# An antibody Fv against a DUF952 domain-containing protein

The target, a DUF952 domain-containing protein (residues unprefixed): MALIFHLTYKDAWEAAKPTGEYAAPSLVEEGFIHCSKDIPQLLKVSARLYPGDANLLVLDVDLDKLNSPIKEEPSRSGEIYPHIYGMLNADAVVRERVLKVDADGQHFLEV

The starting Fv (heavy chain H: and light chain L:, each numbered sequentially): VH: QVQLQESGPGLVAPSQSLSITCTVSGFPFTRHDFNWVRQPPGKGLEWLGMIEVDGKTDYNSALKSRLSISKDNSKSQVFLKMNSLHTDDTARYYCARQSMTWLLYWGQGTTVTVSS VL: DIVLTQSPASLSASVGETVTITCRASGNINNVLAWYQQKQGKSPQLLVYYADKLKDGVPSRFSGSGSGTQYSLKINSLQPDDFGSYYCQHDDGSSITFGGGTKLEIK

This is the structural model for those sequences.
């Protein structure tokens, strides 16, 4: 099972889940949904853009169930990130995990 | 609803300093990188520099000794300062919000004329 | 630093014609290239990102292509609204570089 990971707000996902499809704000602004290839890449993003934020959720996206195409594209640093070019169908999300904050304000996921 | 709006002095004398403010609204200011770009009358776009989410700056190497970019997260503002102005610094100055490797949203720009 | 050489510097064309603008990079930029349109008196607007991806809302008569060091913007069936200046742009991780621009004028 090939997975990619999407960082979202809990309330945004909860609002979208019953509709069957999810659109991050980036889909409207940029034309794709930002994802990470693995958890280390996701944690780098969360630390940089959302330091200490306790309202985040990690979505495990199954590539075999995803309806929209994936493109692997470089960031400013040259690091390659997967992007979903379209809506994320909710049934492609096989796991939802709260992104926790430790005493030092660092994000982590429980194993 | 994303807005970037530049505000500057309009007219400045040679040898003086330029200060321009970019005021931002309609999105989470602290999660984006910002760039300054200028355009002399009738000429092309020239990148001046940028400031990243964490405050790291990069500058056009030809202008670096005269440039300073900073921001104030509490006011949602990005600042450009350029010292030792020359008449060749006459241009329209833009701020822009970066997405990945491109400049997704641009302000309307503000014209600065350097003349005695 | 990467240098972008854009050609032609200016171009005259009629409504309904097809034009191609080129952007050559001094080294391989791995499709990290954007195209902007700037209409007279306006701010630049993004047209194309990652060399060939059209920004939402840009008409399909615009297309980007290329790889390595050679990139093109093609405009099929020119409309009056398409006249203005066009710029390519690269970000190498420490600086942003623009091409010199192409002014597209009505013939």
């Amino acid at each position: 099972m090939a997975l990619i990971f999407h960082l979202t707000y809990k309330d945004a996902w909860e609002a979208a889940k019953p509709t069957g499809e999810y659109a991050a704000p980036s889909l409207v602004e940029e034309g794709f949904i930002h994802c990470s290839k693995d958890i280390p890449q996701l944690l780098k993003v969360s630390a940089r853009l959302y330091p200490g934020d306790a309202n985040l959720l990690v979505l495990d996206v199954d590539l075999d169930k995803l309806n929209s195409p994936i493109k692997e594209e470089p960031s400013r640093s040259g690091e390659i990130y997967p992007h979903i070019y379209g809506m994320l169908n909710a049934d492609a999300v096989v796991r939802e995990r709260v992104l926790k904050v430790d005493a030092d304000g660092q994000h982590f996921l429980e194993v | 609803q994303v807005q970037l709006q530049e505000s500057g002095p309009g007219l400045v004398a040679p040898s003086q300093s330029l200060s321009i403010t970019c005021t931002v609204s309609g999105f989470p200011f602290t999660r984006h990188d910002f760039n300054w770009v200028r355009q002399p009358p009738g000429k092309g776009l020239e990148w001046l520099g940028m400031i990243e989410v964490d405050g790291k700056t990069d500058y056009n190497s030809a202008l670096k000794s005269r440039l300073s970019i900073s921001k104030d997260n509490s006011k949602s503002q990005v600042f450009l300062k350029m010292n030792s102005l020359h008449t060749d610094d006459t241009a329209r100055y833009y701020c822009a919000r970066q997405s990945m490797t491109w400049l997704l949203y641009w302000g309307q720009g503000t014209t600065v004329t350097v003349s005695s | 630093d990467i240098v972008l050489t854009q050609s032609p510097a200016s171009l005259s064309a009629s409504v309904g014609e097809t034009v191609t603008i080129t952007c050559r990079a001094s080294g391989n930029i791995n499709n990290v290239l954007a195209w902007y349109q700037q209409k007279q008196g306006k701010s630049p607007q993004l047209l194309v990102y990652y060399a060939d991806k059209l920004k939402d809302g840009v008409p399909s008569r615009f297309s980007g292509s290329g790889s390595g060091t050679q990139y093109s913007l093609k405009i099929n069936s020119l409309q009056p609204d398409d006249f203005g200046s066009y710029y390519c742009q690269h970000d190498d991780g420490s600086s942003i570089t623009f091409g010199g621009g192409t002014k597209l004028e009505i013939k």

Every structure described here, and every rise, fall or lack of change in binding, was computed rather than measured.

## The heavy chain at Arg76, Arg48 and His34

The first design carried H:M50Y in CDR-H2, where the methionine packed against target Arg76. Computed binding held level, and the mutation was not kept. Tyrosine rested against the same arginine, which exchanged a salt bridge with H:Asp58 for one with H:Asp33. Either side chain apparently gave it an adequate surface.

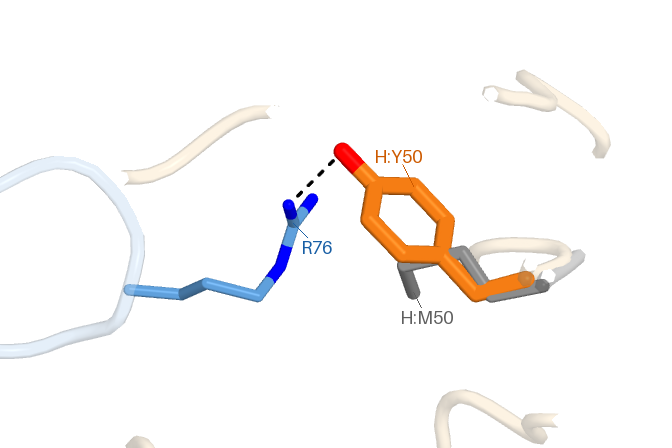
H:M50Y beside Arg76, with the old side chain in gray, the new one in orange and target residues in blue. Throughout, dashed lines are the polar contacts of just the one model drawn; a bond that most other predictions lack is treated as absent in the text.

H:D33L replaced a CDR-H1 aspartate that formed a salt bridge with Arg48. Computed binding went down, so the aspartate stayed. Leucine only grazed Arg76, and several other contacts lapsed, including that of H:Val53 with Arg48 and the H:Asp58 bridge to Arg76. A hydrocarbon side chain was probably a poor substitute for a negative charge near these arginines.

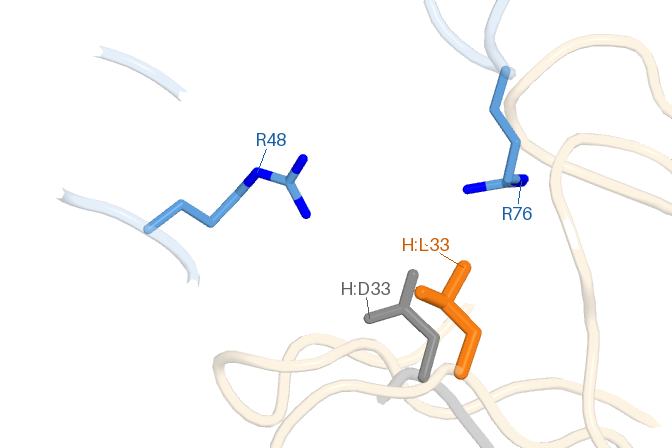
H:D33L with Arg48 and Arg76.

In CDR-H3, H:M100E altered a methionine that lay against His34, Ser75 and His83. Computed binding went up, and this design became the parent sequence. Glutamate kept the packing on His34 and added a hydrogen bond to it. That polar pairing seemingly outweighed the contacts given up with Ser75 and His83, and between L:Tyr49 and Tyr85.

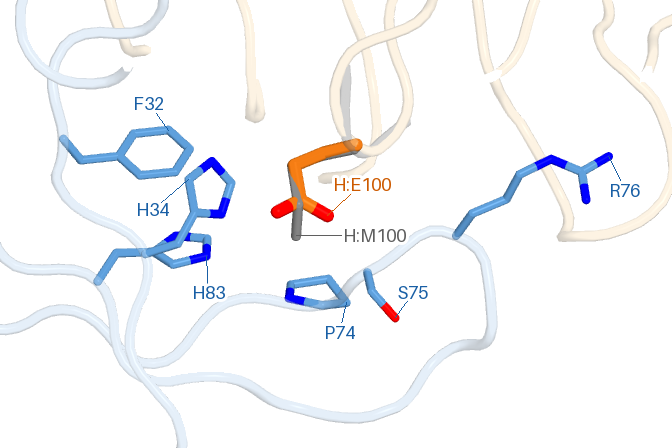
H:M100E among Phe32, His34, Pro74, Ser75, Arg76 and His83.

## The edges of the binding site

L:D56P changed a CDR-L2 aspartate with no lasting target contact. Computed binding rose, and the mutation joined H:M100E in the parent sequence. Proline settled against Val28, Glu29, Glu30 and Gly31, where a target helix runs into a loop. Its compact ring likely supplied packing while removing a negative charge from an acidic neighborhood. Elsewhere, a salt bridge between H:Arg31 and Asp53 reappeared.

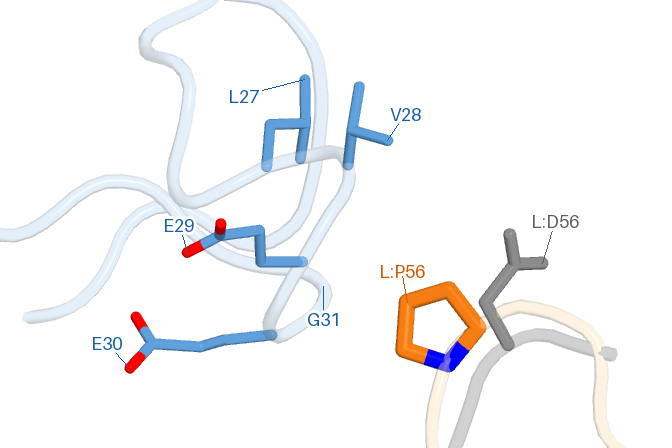
L:D56P along the target segment from Leu27 to Gly31.

H:P28D fell in CDR-H1, on a proline that made no steady contact. Computed binding was essentially unchanged, and the parent sequence stood. The aspartate found no partner either, so its charge presumably mattered little.

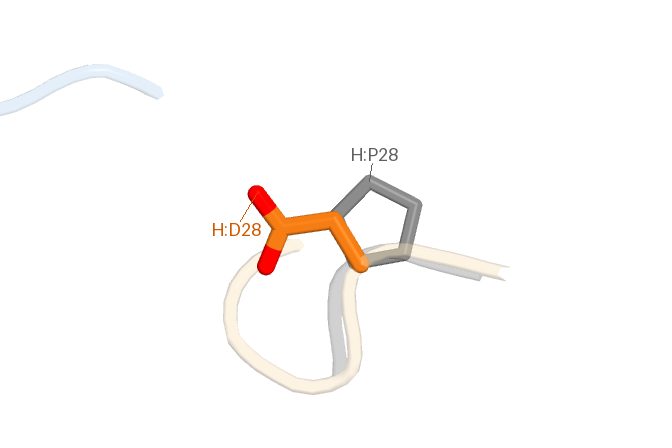
H:P28D, with no target residue near enough to show.

L:N30Y put an aromatic ring in place of a CDR-L1 asparagine that also stood clear of the target. There was no appreciable shift in computed binding, and the design was set aside. Even the longer tyrosine failed to engage the surface. The H:Arg31 bridge to Asp53 disappeared without evident cost.

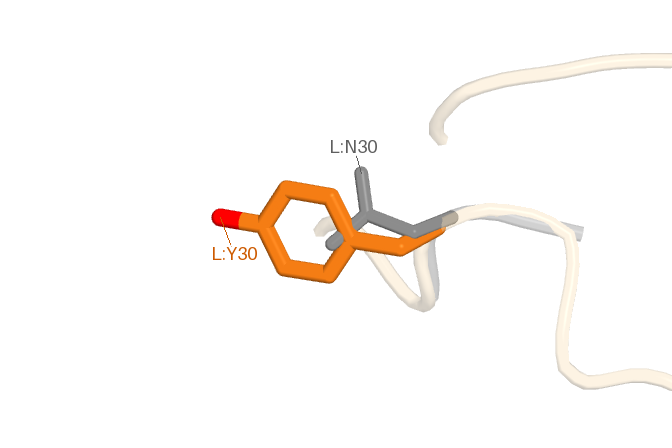
L:N30Y, with no target residue in close range.

## CDR-H3 and its surroundings

H:E100W exchanged the glutamate that packed on and hydrogen-bonded to His34. Computed binding went down sharply, and glutamate was retained. Tryptophan spread across His34, Pro74, Ser75, Tyr81 and His83, but the hydrogen bond was gone, as was the H:Asp58 bridge to Arg76. With glutamate ahead of methionine and far ahead of tryptophan, the site appeared to value a polar partner for His34 over broad contact, and the rigid indole may have crowded it.

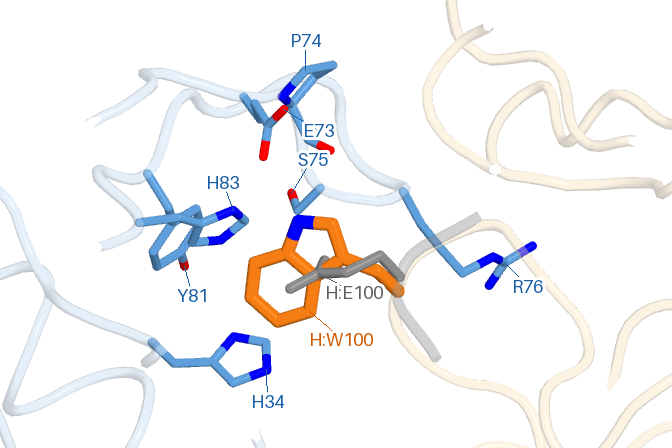
H:E100W with His34, Tyr81, His83 and the stretch from Glu73 to Arg76.

In neighboring CDR-L2, L:K55R replaced a lysine that just brushed Glu29. Computed binding stayed about the same, and lysine remained. Arginine preserved the charge but made equally faint contact, forming no salt bridge there. The H:Arg31 bridge to Asp53 again dropped out.

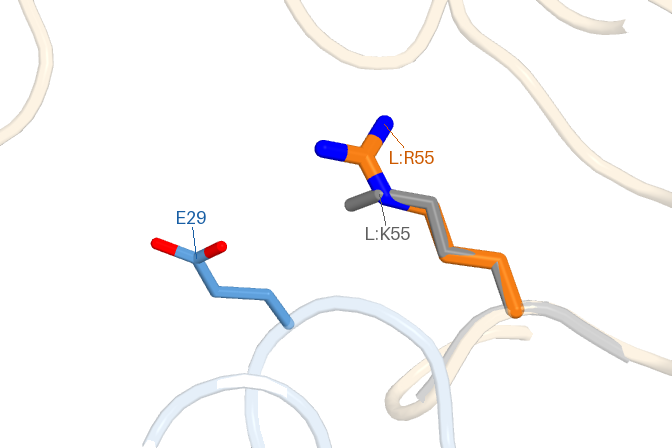
L:K55R near Glu29.

H:L104E changed a CDR-H3 leucine that packed against Glu29 and Glu30. This time computed binding fell, and the mutation was discarded. The new carboxylate sat close to that of Glu30, while adjacent H:Tyr105 lost its hydrogen bond and packing with Glu29. Repulsion between like charges, together with the lost packing, was the likely cause.

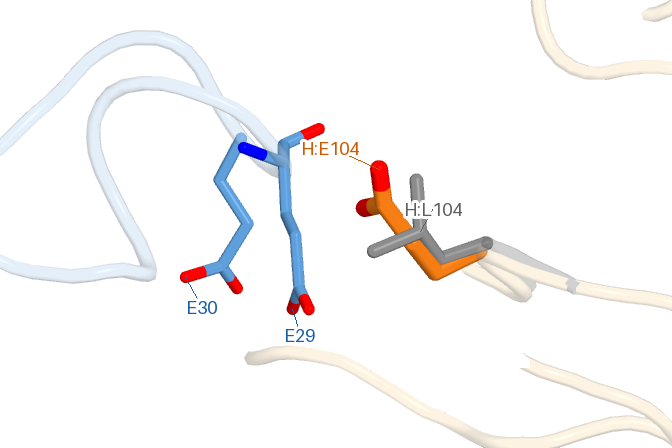
H:L104E facing Glu29 and Glu30.

## Around the Arg76 loop

L:S95A removed the hydroxyl from a CDR-L3 serine in marginal contact with Arg76. Computed binding showed no real change, leaving the parent sequence as it was. Alanine was just as peripheral, suggesting that the hydroxyl contributed little.

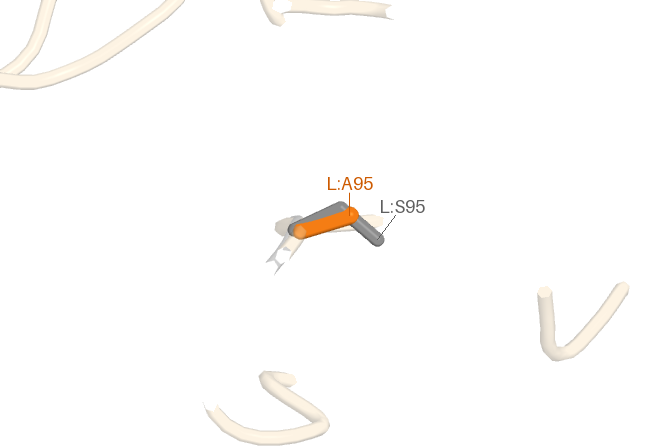
L:S95A, with no target residue close enough to be drawn.

One position earlier, L:S94T added a methyl group to another serine at the fringe of Arg76. The design matched the parent sequence in computed binding and was not adopted. Threonine likewise only skimmed the arginine, its extra carbon finding no apparent use.

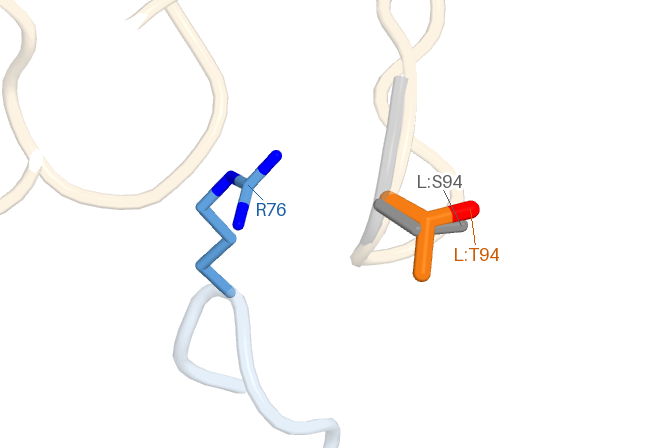
L:S94T near Arg76.

L:D91W replaced a CDR-L3 aspartate that packed on Arg76 and formed a salt bridge with it. Computed binding held steady, and aspartate was kept. Tryptophan packed on the arginine and hydrogen-bonded to its backbone. Arg76 lost its contacts with H:Met50, H:Asp58 and L:Gly93, but gained a salt bridge with H:Asp33 and a hydrogen bond from its backbone to H:Glu100, which also reached Ser75. These gains and losses seem to have balanced.

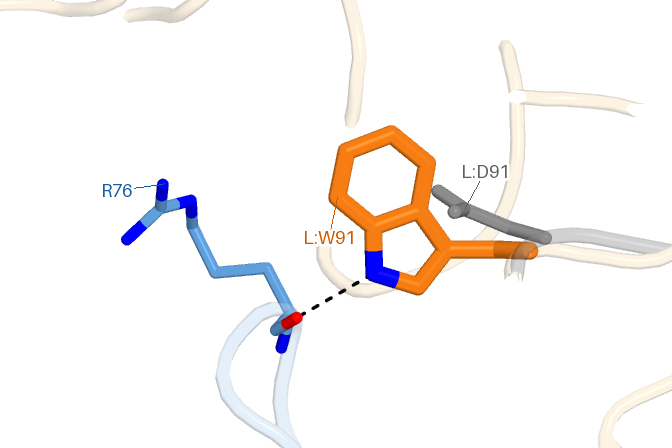
L:D91W beside Arg76.

H:T101Q lengthened a CDR-H3 threonine that lightly touched Pro74, Ser75 and Arg76. Computed binding went down, so threonine remained. Glutamine hydrogen-bonded to the backbone of Pro74 and Ser75 and packed on Arg76, yet neighboring H:Trp102 lost its contact with Phe32. Accommodating the longer side chain may have cost more in aromatic packing than the hydrogen bonds returned.

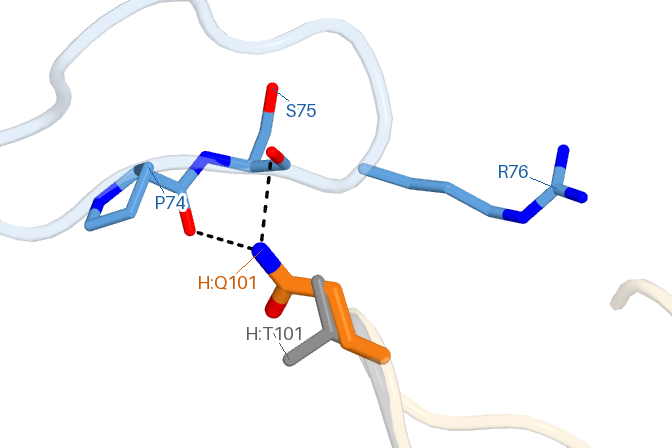
H:T101Q with Pro74, Ser75 and Arg76.

L:S94A revisited the serine at the fringe of Arg76. Computed binding neither rose nor fell appreciably, and the parent sequence was unchanged. Alanine kept the same faint contact. Serine, threonine and alanine thus seemed interchangeable here.

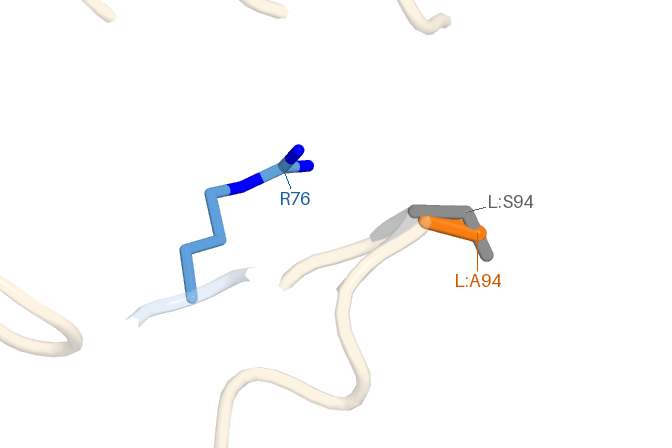
L:S94A near Arg76.

## CDR-L2 at the Lys71 strand

L:K53S shortened a lysine that formed a salt bridge with Glu73 and lay against Tyr85. Computed binding went up, and the design became the parent sequence. Serine hydrogen-bonded to Lys71, and framework residue L:Tyr49 regained its packing on Tyr85. Removing a positive charge near Lys71 and making room for the tyrosine plausibly repaid the lost salt bridge.

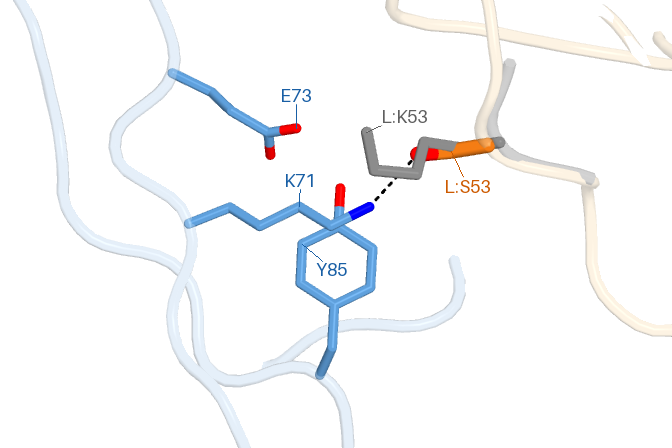
L:K53S with Lys71, Glu73 and Tyr85.

## The whole interface

The best design combined H:M100E, L:D56P and L:K53S. Its computed binding was far above that of the starting Fv, and its interface was predicted with confidence.

Its sequence: VH: QVQLQESGPGLVAPSQSLSITCTVSGFPFTRHDFNWVRQPPGKGLEWLGMIEVDGKTDYNSALKSRLSISKDNSKSQVFLKMNSLHTDDTARYYCARQSETWLLYWGQGTTVTVSS VL: DIVLTQSPASLSASVGETVTITCRASGNINNVLAWYQQKQGKSPQLLVYYADSLKPGVPSRFSGSGSGTQYSLKINSLQPDDFGSYYCQHDDGSSITFGGGTKLEIK

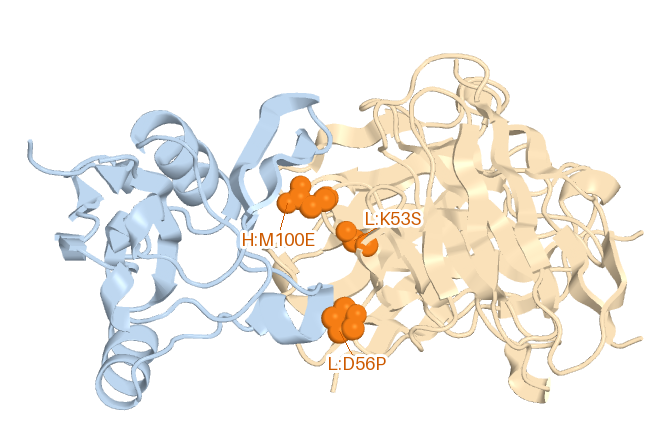
The final complex, with the target in pale blue, the binder in pale orange and the side chains that differ from the start as orange spheres.

The predictions favored acidic partners for the target's arginines: H:Asp33 for Arg48, and H:Glu52, H:Asp58 and L:Asp91 for Arg76, although tryptophan served equally at L:91. They favored glutamate at H:100 for His34, a compact, uncharged proline at L:56 against Val28 through Gly31, and a small polar residue at L:53 for Lys71. Near Glu29 and Glu30, leucine at H:104 accompanied polar contacts from H:Arg97, H:Ser99 and H:Tyr105. Aromatic packing came from H:Trp102 and L:Tyr49 on Phe32 and from L:Tyr50 on Pro74 and His83, though those binder residues were never varied.

The predictions disfavored leucine in place of H:Asp33, an acid at H:104, glutamine at H:101 and, above all, tryptophan at H:100. Peripheral substitutions mostly made no difference, and extra contacts were no guarantee of better computed binding when they came at the expense of existing ones.